The target was a DUF4326 domain-containing protein from Sphingomonadaceae, and the sequence used may cover just one domain of it.

Target sequence: MITGNRRASGPPETFGNRPRRLQRTRRRNAFTPAGAIYVGRPTLWSNPFAGRPHIGHARSVILYRAWLADDLTPRILAAAGFGMDEIRTLARWRRRLLKALPRIAGKNLQCWCPTTSSWCHADVLLALANGATAE

The starting design was a 90-residue minibinder: DKRRRRKIKALKKLKKEVKKRKKKVKSRAEKRAIRLVIEHIDAVIADLEEGAKSGKAAINLFEQIIKDAAEKVGKRLFPIFRYYLEILKQ

The two are predicted to dock like this:
């Protein structure tokens, strides 16, 4: 368990401990493995764009990424169906989430999406929390 | 179904045109705006392939993203974007 002293060395530090996405299933009584963090509703990490009328799953993930990157203008948010109070809430939520990112760094993230799904907000969180080593 | 396939084909062509434009821009703000358009095109294609229908709100959202991008990278591409938006509204 003591592997944190490898910063100076490079590649060996990252070997075998890369955080990944895990699927939460009812078949396992919604069990969250030790050390993993559930990032669905109603946590701080959930996707505010998921489940909204006329926003498909893939689009909700793109909006989540853009929201956290500060790439969504108020006009885009209004077009997505958010009112002014909701837009203010999203701005505060974004700040809280980004400040809290270190809490999930290095940890597996669990959501309801199948691990093979091309579209999951947990992948956005993995990239942000762990330094987006590529892309 | 035949209409949906036409929309996907049009969106794939739009994506190619947008990617060509991305190679020519230098500003980080312009690149970020174009990235969002490309990502949104991919999301719309994925929704259409799953049989989802484009509602008015989804079309309005895509239109606004394109308008914001056109303001940053030049309005000469707007007629092309408008043409594809009209296909999506059908």
């Amino acid at each position: 368990m003591i592997t944190g002293n490898r910063r100076a060395s490079g590649p060996p530090e990252t070997f075998g401990n890369r955080p990944r996405r895990l699927q939460r299933t009812r078949r396992r009584n919604a069990f969250t493995p030790a050390g993993a963090i559930y990032v669905g509703r109603p946590t701080l990490w959930s996707n505010p764009f998921a489940g909204r009328p006329h926003i498909g799953h893939a689009r909700s993930v793109i909006l989540y990424r853009a929201w956290l990157a500060d790439d969504l203008t108020p006009r885009i948010l209004a077009a997505a169906g958010f009112g002014m109070d909701e837009i203010r809430t999203l701005a505060r939520w974004r700040r809280r989430l980004l400040k809290a990112l270190p809490r999930i760094a290095g940890k597996n993230l669990q959501c309801w999406c199948p691990t093979t799904s091309s579209w999951c907000h947990a992948d956005v969180l993995l990239a942000l929390a762990n330094g987006a080593t590529a892309e | 179904d035949k209409r949906r396939r036409r929309k996907i084909k049009a969106l794939k062509k739009l994506k190619k045109e947008v990617k060509k434009r991305k190679k020519k821009v230098k500003s980080r703000a312009e690149k970020r705006a174009i990235r969002l358009v490309i990502e949104h095109i991919d999301a719309v294609i994925a929704d259409l392939e799953e049989g989802a229908k484009s509602g008015k709100a989804a079309i309005n959202l895509f239109e606004q993203i394109i308008k914001d991008a056109a303001e940053k990278v030049g309005k000469r591409l707007f007629p092309i974007f408008r043409y594809y938006l009209e296909i999506l509204k059908q």

The site on the target comprised the helical residues H57, A58, R59, I62, L63, R65, A66, A69, R75, I76, A79 and A80, with H54, G56, D70 to T73 and W119 in loops. The binder faced it with its second and third helices. All structures and outcomes described here were predicted by computation, and none was measured in an experiment. Each round changed the best design so far, called the incumbent.

Round 1 paired K9R in the binder's first helix with L77P in its fourth. Neither original residue had a steady contact with the target. Together, the changes strengthened predicted binding, and both were carried forward. The new residues also stayed off the target, while the binder's D68 lost a salt bridge to target R75. The contacts did not explain the gain, and neither change could be credited alone.

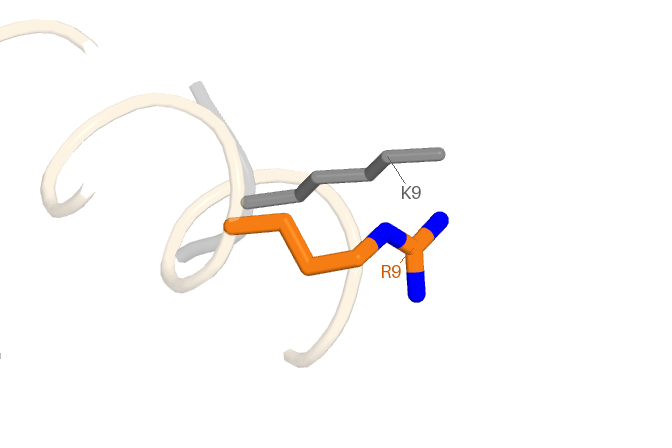
K9R, with the old side chain in gray and the new one in orange; target residues, blue in these close-ups, are too distant to appear here. Each close-up shows one of several predicted models, with close polar atoms joined by dashes; only those that persist from model to model count as bonds in the text.

Round 2 tried I65Y in the third helix, where the isoleucine packed against target I76. Relative to the incumbent, modelled binding deteriorated sharply, and the change was dropped. The tyrosine lay against target A66 and D71 instead, and the binder shifted, gaining some contacts but losing that between its E39 and target I62. The large ring probably did not fit the space that isoleucine had filled.

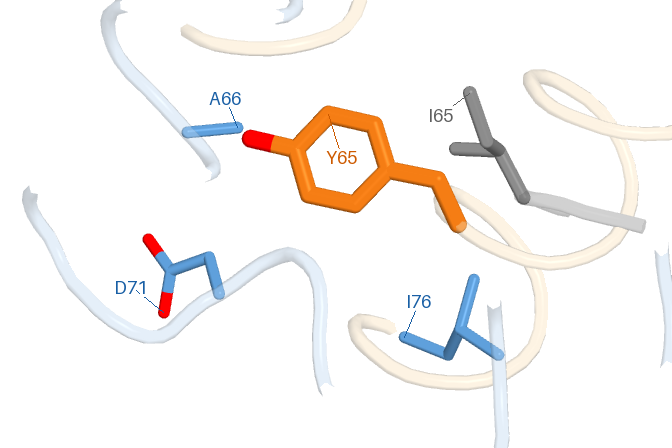
I65Y, shown with target A66, D71 and I76.

Round 3 made H40M in the second helix. The histidine packed against target R59 and formed a hydrogen bond with it. The variant was predicted to bind better and became the incumbent. Methionine gave up the hydrogen bond but touched both R59 and I62 on the target. Nearby, binder A43, V44 and D47 gained contacts with target W119, R59 and G56, respectively. A flexible, nonpolar side chain likely suited the surface formed by I62 and the hydrocarbon stem of R59.

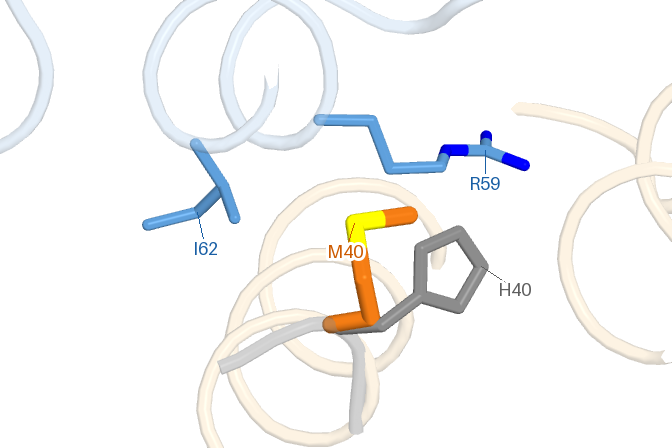
H40M, shown with target R59 and I62.

Round 4 combined V37I and E39L in the second helix. V37 had no steady target contact, whereas E39 rested against target I62 and R65 and formed a salt bridge with the arginine. The predicted effect was much weaker binding, so neither change was kept. I37 made no steady contact, L39 only grazed I62 and R65, and the binder moved, pulling its M40 off the target. The missing salt bridge was a plausible cause, though this round could not separate the changes.

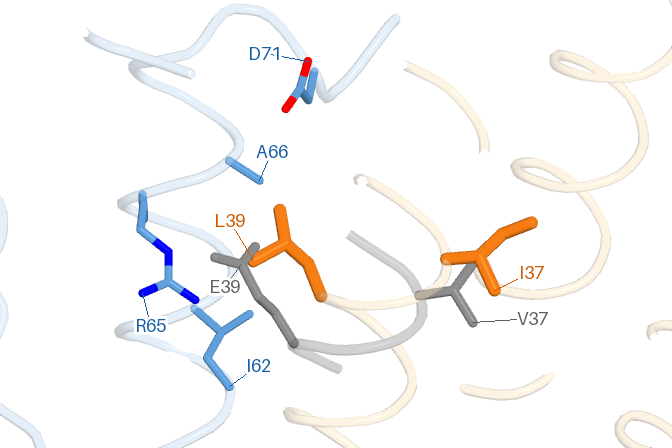
E39L and V37I, shown with target I62, R65, A66 and D71.

Round 5 introduced Q64E and D68V in the third helix. Q64 lay against target R75, I76 and A79, while D68 hydrogen-bonded to target T73 and touched I76. Predicted affinity held roughly steady, and the incumbent stayed. E64 kept the glutamine's contacts and added a salt bridge to R75. V68 still touched I76 but could not make the hydrogen bond. A gain may have offset a loss, or both changes may have mattered little.

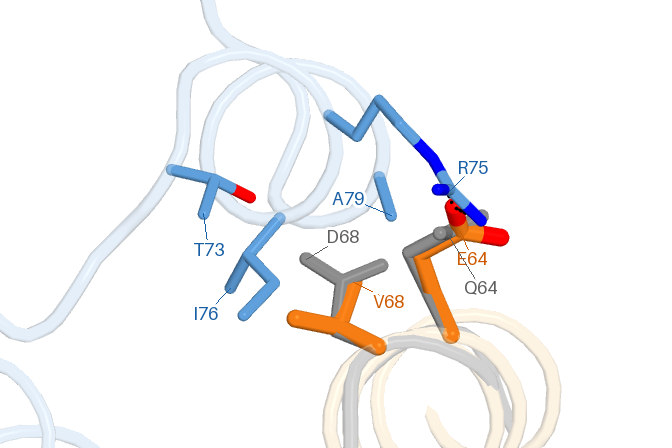
Q64E and D68V, shown with target T73, R75, I76 and A79.

Round 6 joined R5K with M40H. R5, in the first helix, had no steady target contact, and M40 packed against target R59 and I62. The computed result was a large decrease in binding, and the pair was discarded. K5 stayed off the target, the restored histidine reached R59 but not I62, and binder D68 lost its hydrogen bond to target T73. This agreed with round 3 in suggesting that reaching I62 was valuable, although a contribution from R5K could not be excluded.

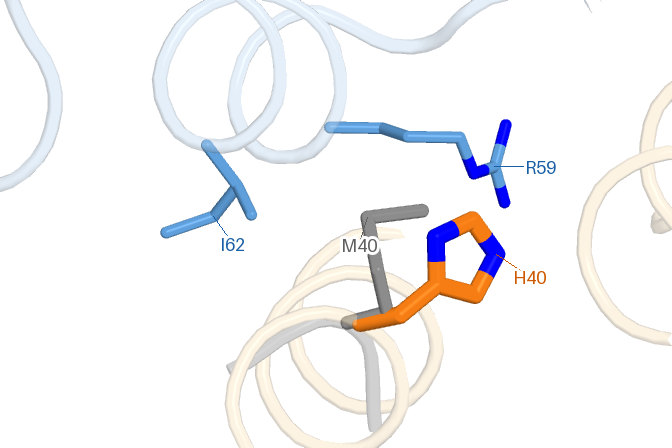
M40H, shown with target R59 and I62.

Round 7 tested R35E with D47N, both in the second helix. R35 lay against target R65, placing like charges close together. D47 packed against target G56, A58 and R59, hydrogen-bonded to the backbone of H57, A58 and R59, and formed a salt bridge with R59. These changes greatly weakened predicted binding and were not kept. E35 had no steady contact, and N47 merely brushed R59. Binder A43 and V44 also lost contacts, though binder S54 gained a hydrogen bond to target R59. A carboxylate can accept hydrogen bonds from a run of backbone NH groups while pairing with an arginine, and a neutral amide was probably a poor substitute. This round alone could not apportion the loss.

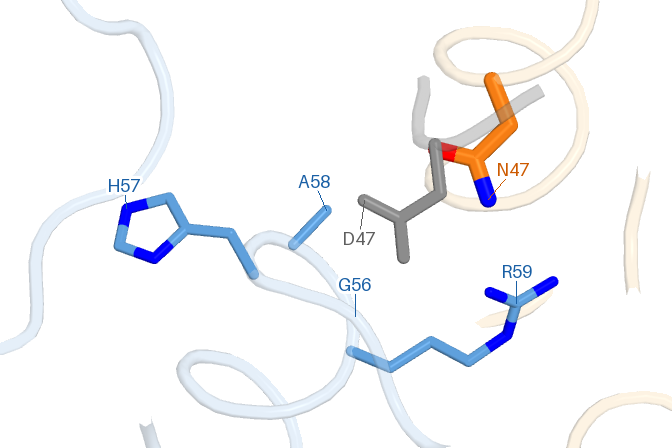
D47N, shown with target G56, H57, A58 and R59.

Round 8 made E39L by itself, replacing the glutamate that touched target I62 and paired with target R65. Against the incumbent, modelled binding worsened greatly, and the change was rejected. The binder could not be placed on the target with confidence, so no new contacts could be read. E39L was therefore enough to produce a loss like that of round 4, presumably because leucine could not complement the charge of R65.

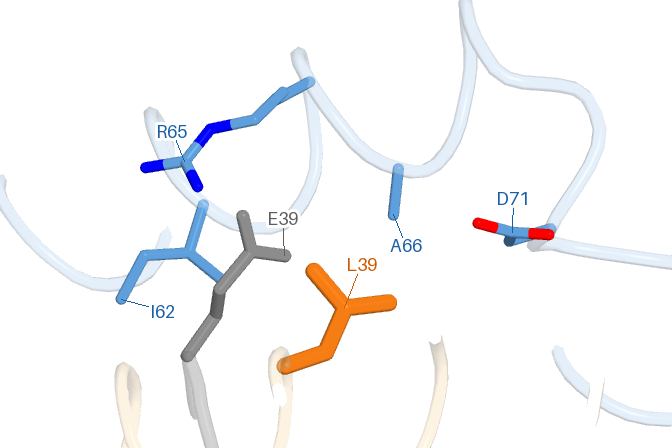
E39L, shown with target I62, R65, A66 and D71.

Round 9 isolated R35E, at the binder arginine that lay beside target R65. The variant was predicted to bind about as well as the incumbent, which remained in place. The glutamate made no steady contact, so removing the like-charge pairing yielded no new salt bridge. Position 35 appeared to contribute little, which pointed to D47N as the likely source of the loss in round 7.

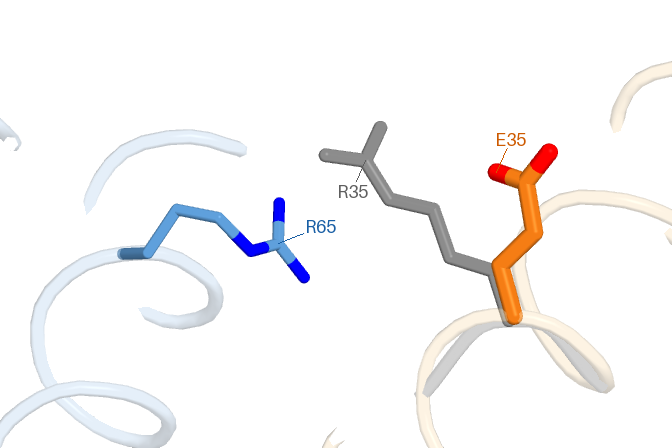
R35E, shown with target R65.

Round 10 tried R32W in the second helix. The arginine formed a salt bridge with target D71 and a hydrogen bond to the backbone of target A69. The predicted effect was far weaker binding, and the change was set aside. Tryptophan lay against D71 but made neither polar interaction, and binder R35 and E39 no longer packed against target R65. This acidic spot seemed to need a positively charged hydrogen-bond donor more than an aromatic surface.

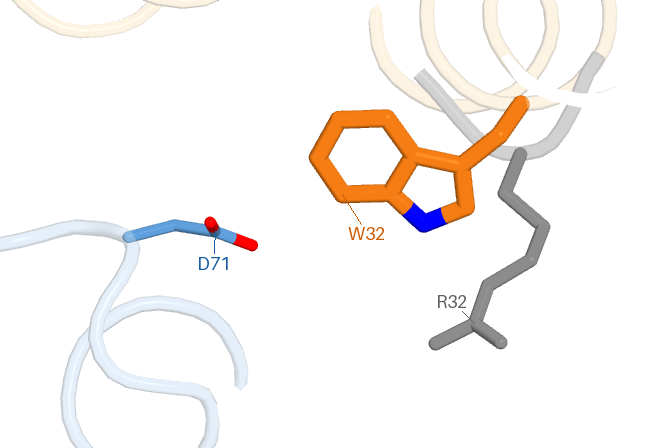
R32W beside target D71, with the old binder superimposed on the new pose.

Round 11 introduced L36E in the second helix, where the leucine lightly touched target I62, R65, A66, D71, L72 and I76. Predicted affinity fell steeply, and the incumbent was retained. The binder adopted a different pose, in which the glutamate only skimmed target R59. The leucine had faced a largely nonpolar patch bordered by acidic D71, where burying a negative charge would probably be costly.

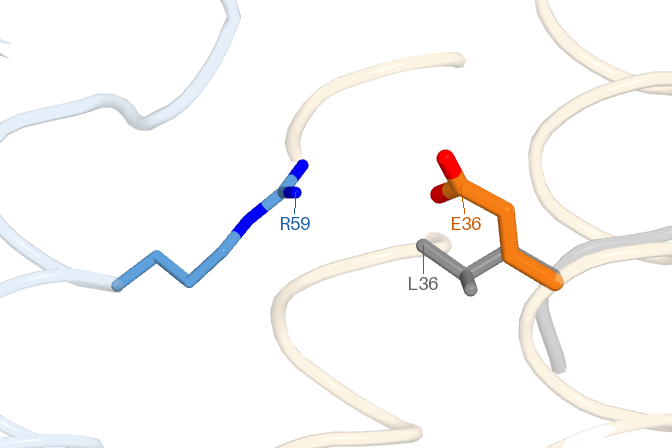
L36E beside target R59, with the old binder superimposed on the new pose.

Round 12 combined K13E with E39L. K13, in the first helix, had no steady target contact, while E39 packed against target I62 and bridged to target R65. The pair caused a large decrease in computed binding, and both changes were dropped. Again, no reliable pose emerged. Since E39L had done the same alone, the result showed little about K13E except that it offered no rescue.

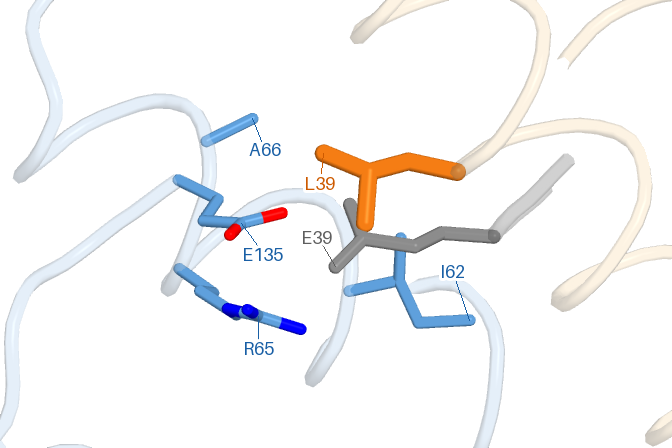
E39L, shown with target I62, R65, A66 and E135.

Round 13 made V44I in the second helix, where the valine packed against target R59. This strengthened predicted binding, and the variant became the incumbent. Isoleucine touched the same arginine and found no new partner. Its extra carbon may have improved the fit against R59, and isoleucine also tends to suit helices better than valine, but the contacts did not settle the reason.

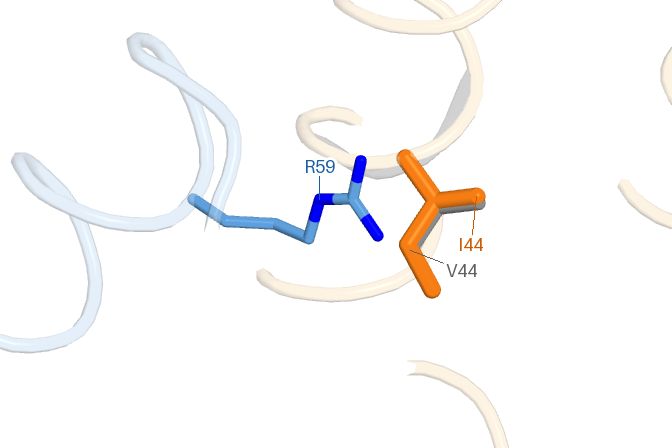
V44I, shown with target R59.

Round 14 tested L36F, replacing the leucine that sat loosely against the target patch around I62, A66 and L72. Modelled binding remained about the same, and the change was not adopted. Phenylalanine packed more firmly against those residues, while binder R35 stopped packing against target R65. Taken with round 11, this suggested that position 36 needed nonpolar character but gained little from extra bulk.

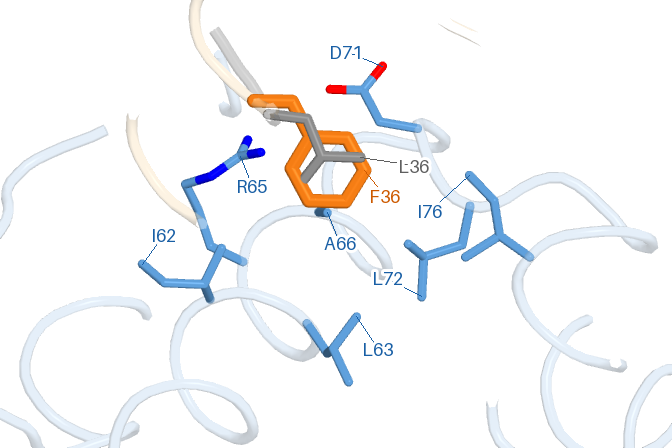
L36F, shown with target I62, L63, R65, A66, D71, L72 and I76.

Round 15 tried N60D in the third helix, where the asparagine only grazed target A79. The variant was expected to bind much like the incumbent, which stayed. Aspartate touched A79 just as lightly. At the rim of the interface, the new charge apparently had no partner to attract or repel.

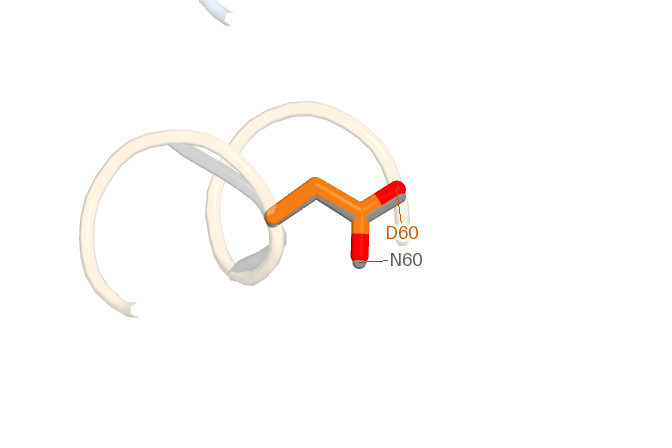
N60D, with no target residue near enough to be drawn.

Round 16 introduced R76E in a binder loop, at a residue with no steady target contact. Predicted binding became neither clearly stronger nor weaker, and the change was not kept. The glutamate also stayed off the target, which probably explained why reversing the charge mattered little. Elsewhere, binder R35 gained a hydrogen bond to the backbone of target E135, without evident benefit.

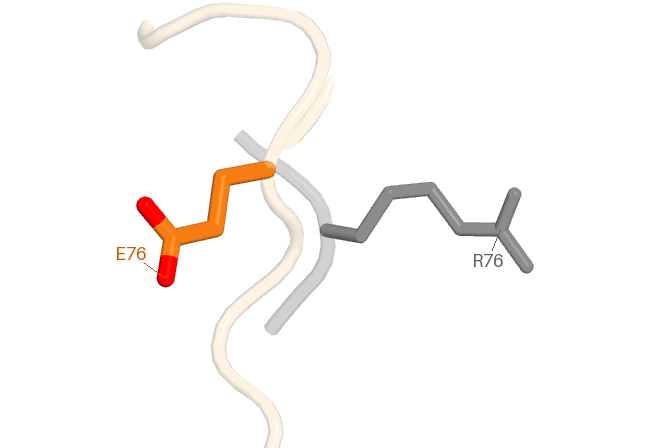
R76E, with no target residue near enough to be drawn.

The best design overall was the incumbent from round 13, carrying K9R, H40M, V44I and L77P. It had a confidently modelled interface and was predicted to bind far better than the starting design.

Final sequence: DKRRRRKIRALKKLKKEVKKRKKKVKSRAEKRAIRLVIEMIDAIIADLEEGAKSGKAAINLFEQIIKDAAEKVGKRPFPIFRYYLEILKQ

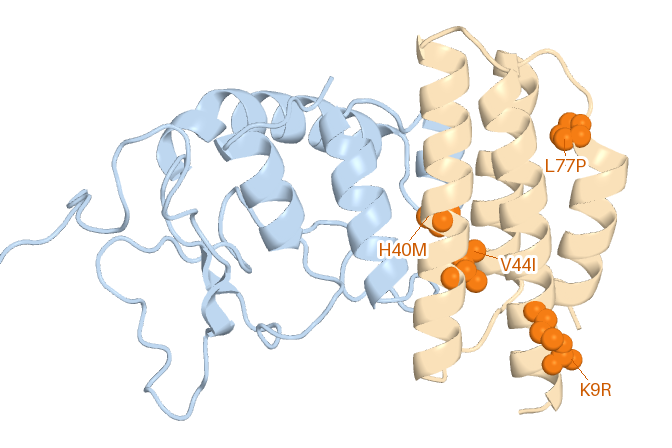
The whole final complex, with the target in pale blue, the binder in pale orange and the side chains that differ from the start as orange spheres.

For this target, the predictions favored charged anchors along the binder's second helix, with nonpolar packing between them. The anchors were arginine at 32 for target D71 and the A69 backbone, glutamate at 39 for target R65 and, on less direct evidence, aspartate at 47 for target R59 and the adjoining backbone. Between them, the preferred residues were methionine at 40, spanning target R59 and I62, isoleucine at 44 against R59, and either leucine or phenylalanine at 36.

On the third helix, the predictions favored isoleucine over tyrosine at 65, against target I76. Binder positions 35, 60 and 76 tolerated acidic replacements, and 64 and 68 tolerated a joint change. The contacts of binder A43, A46, A57, L61 and E71 were never probed directly. The changes to avoid, according to the predictions, were removing an anchor's charge, placing an acid in the nonpolar patch at 36 and crowding position 65 with a large ring.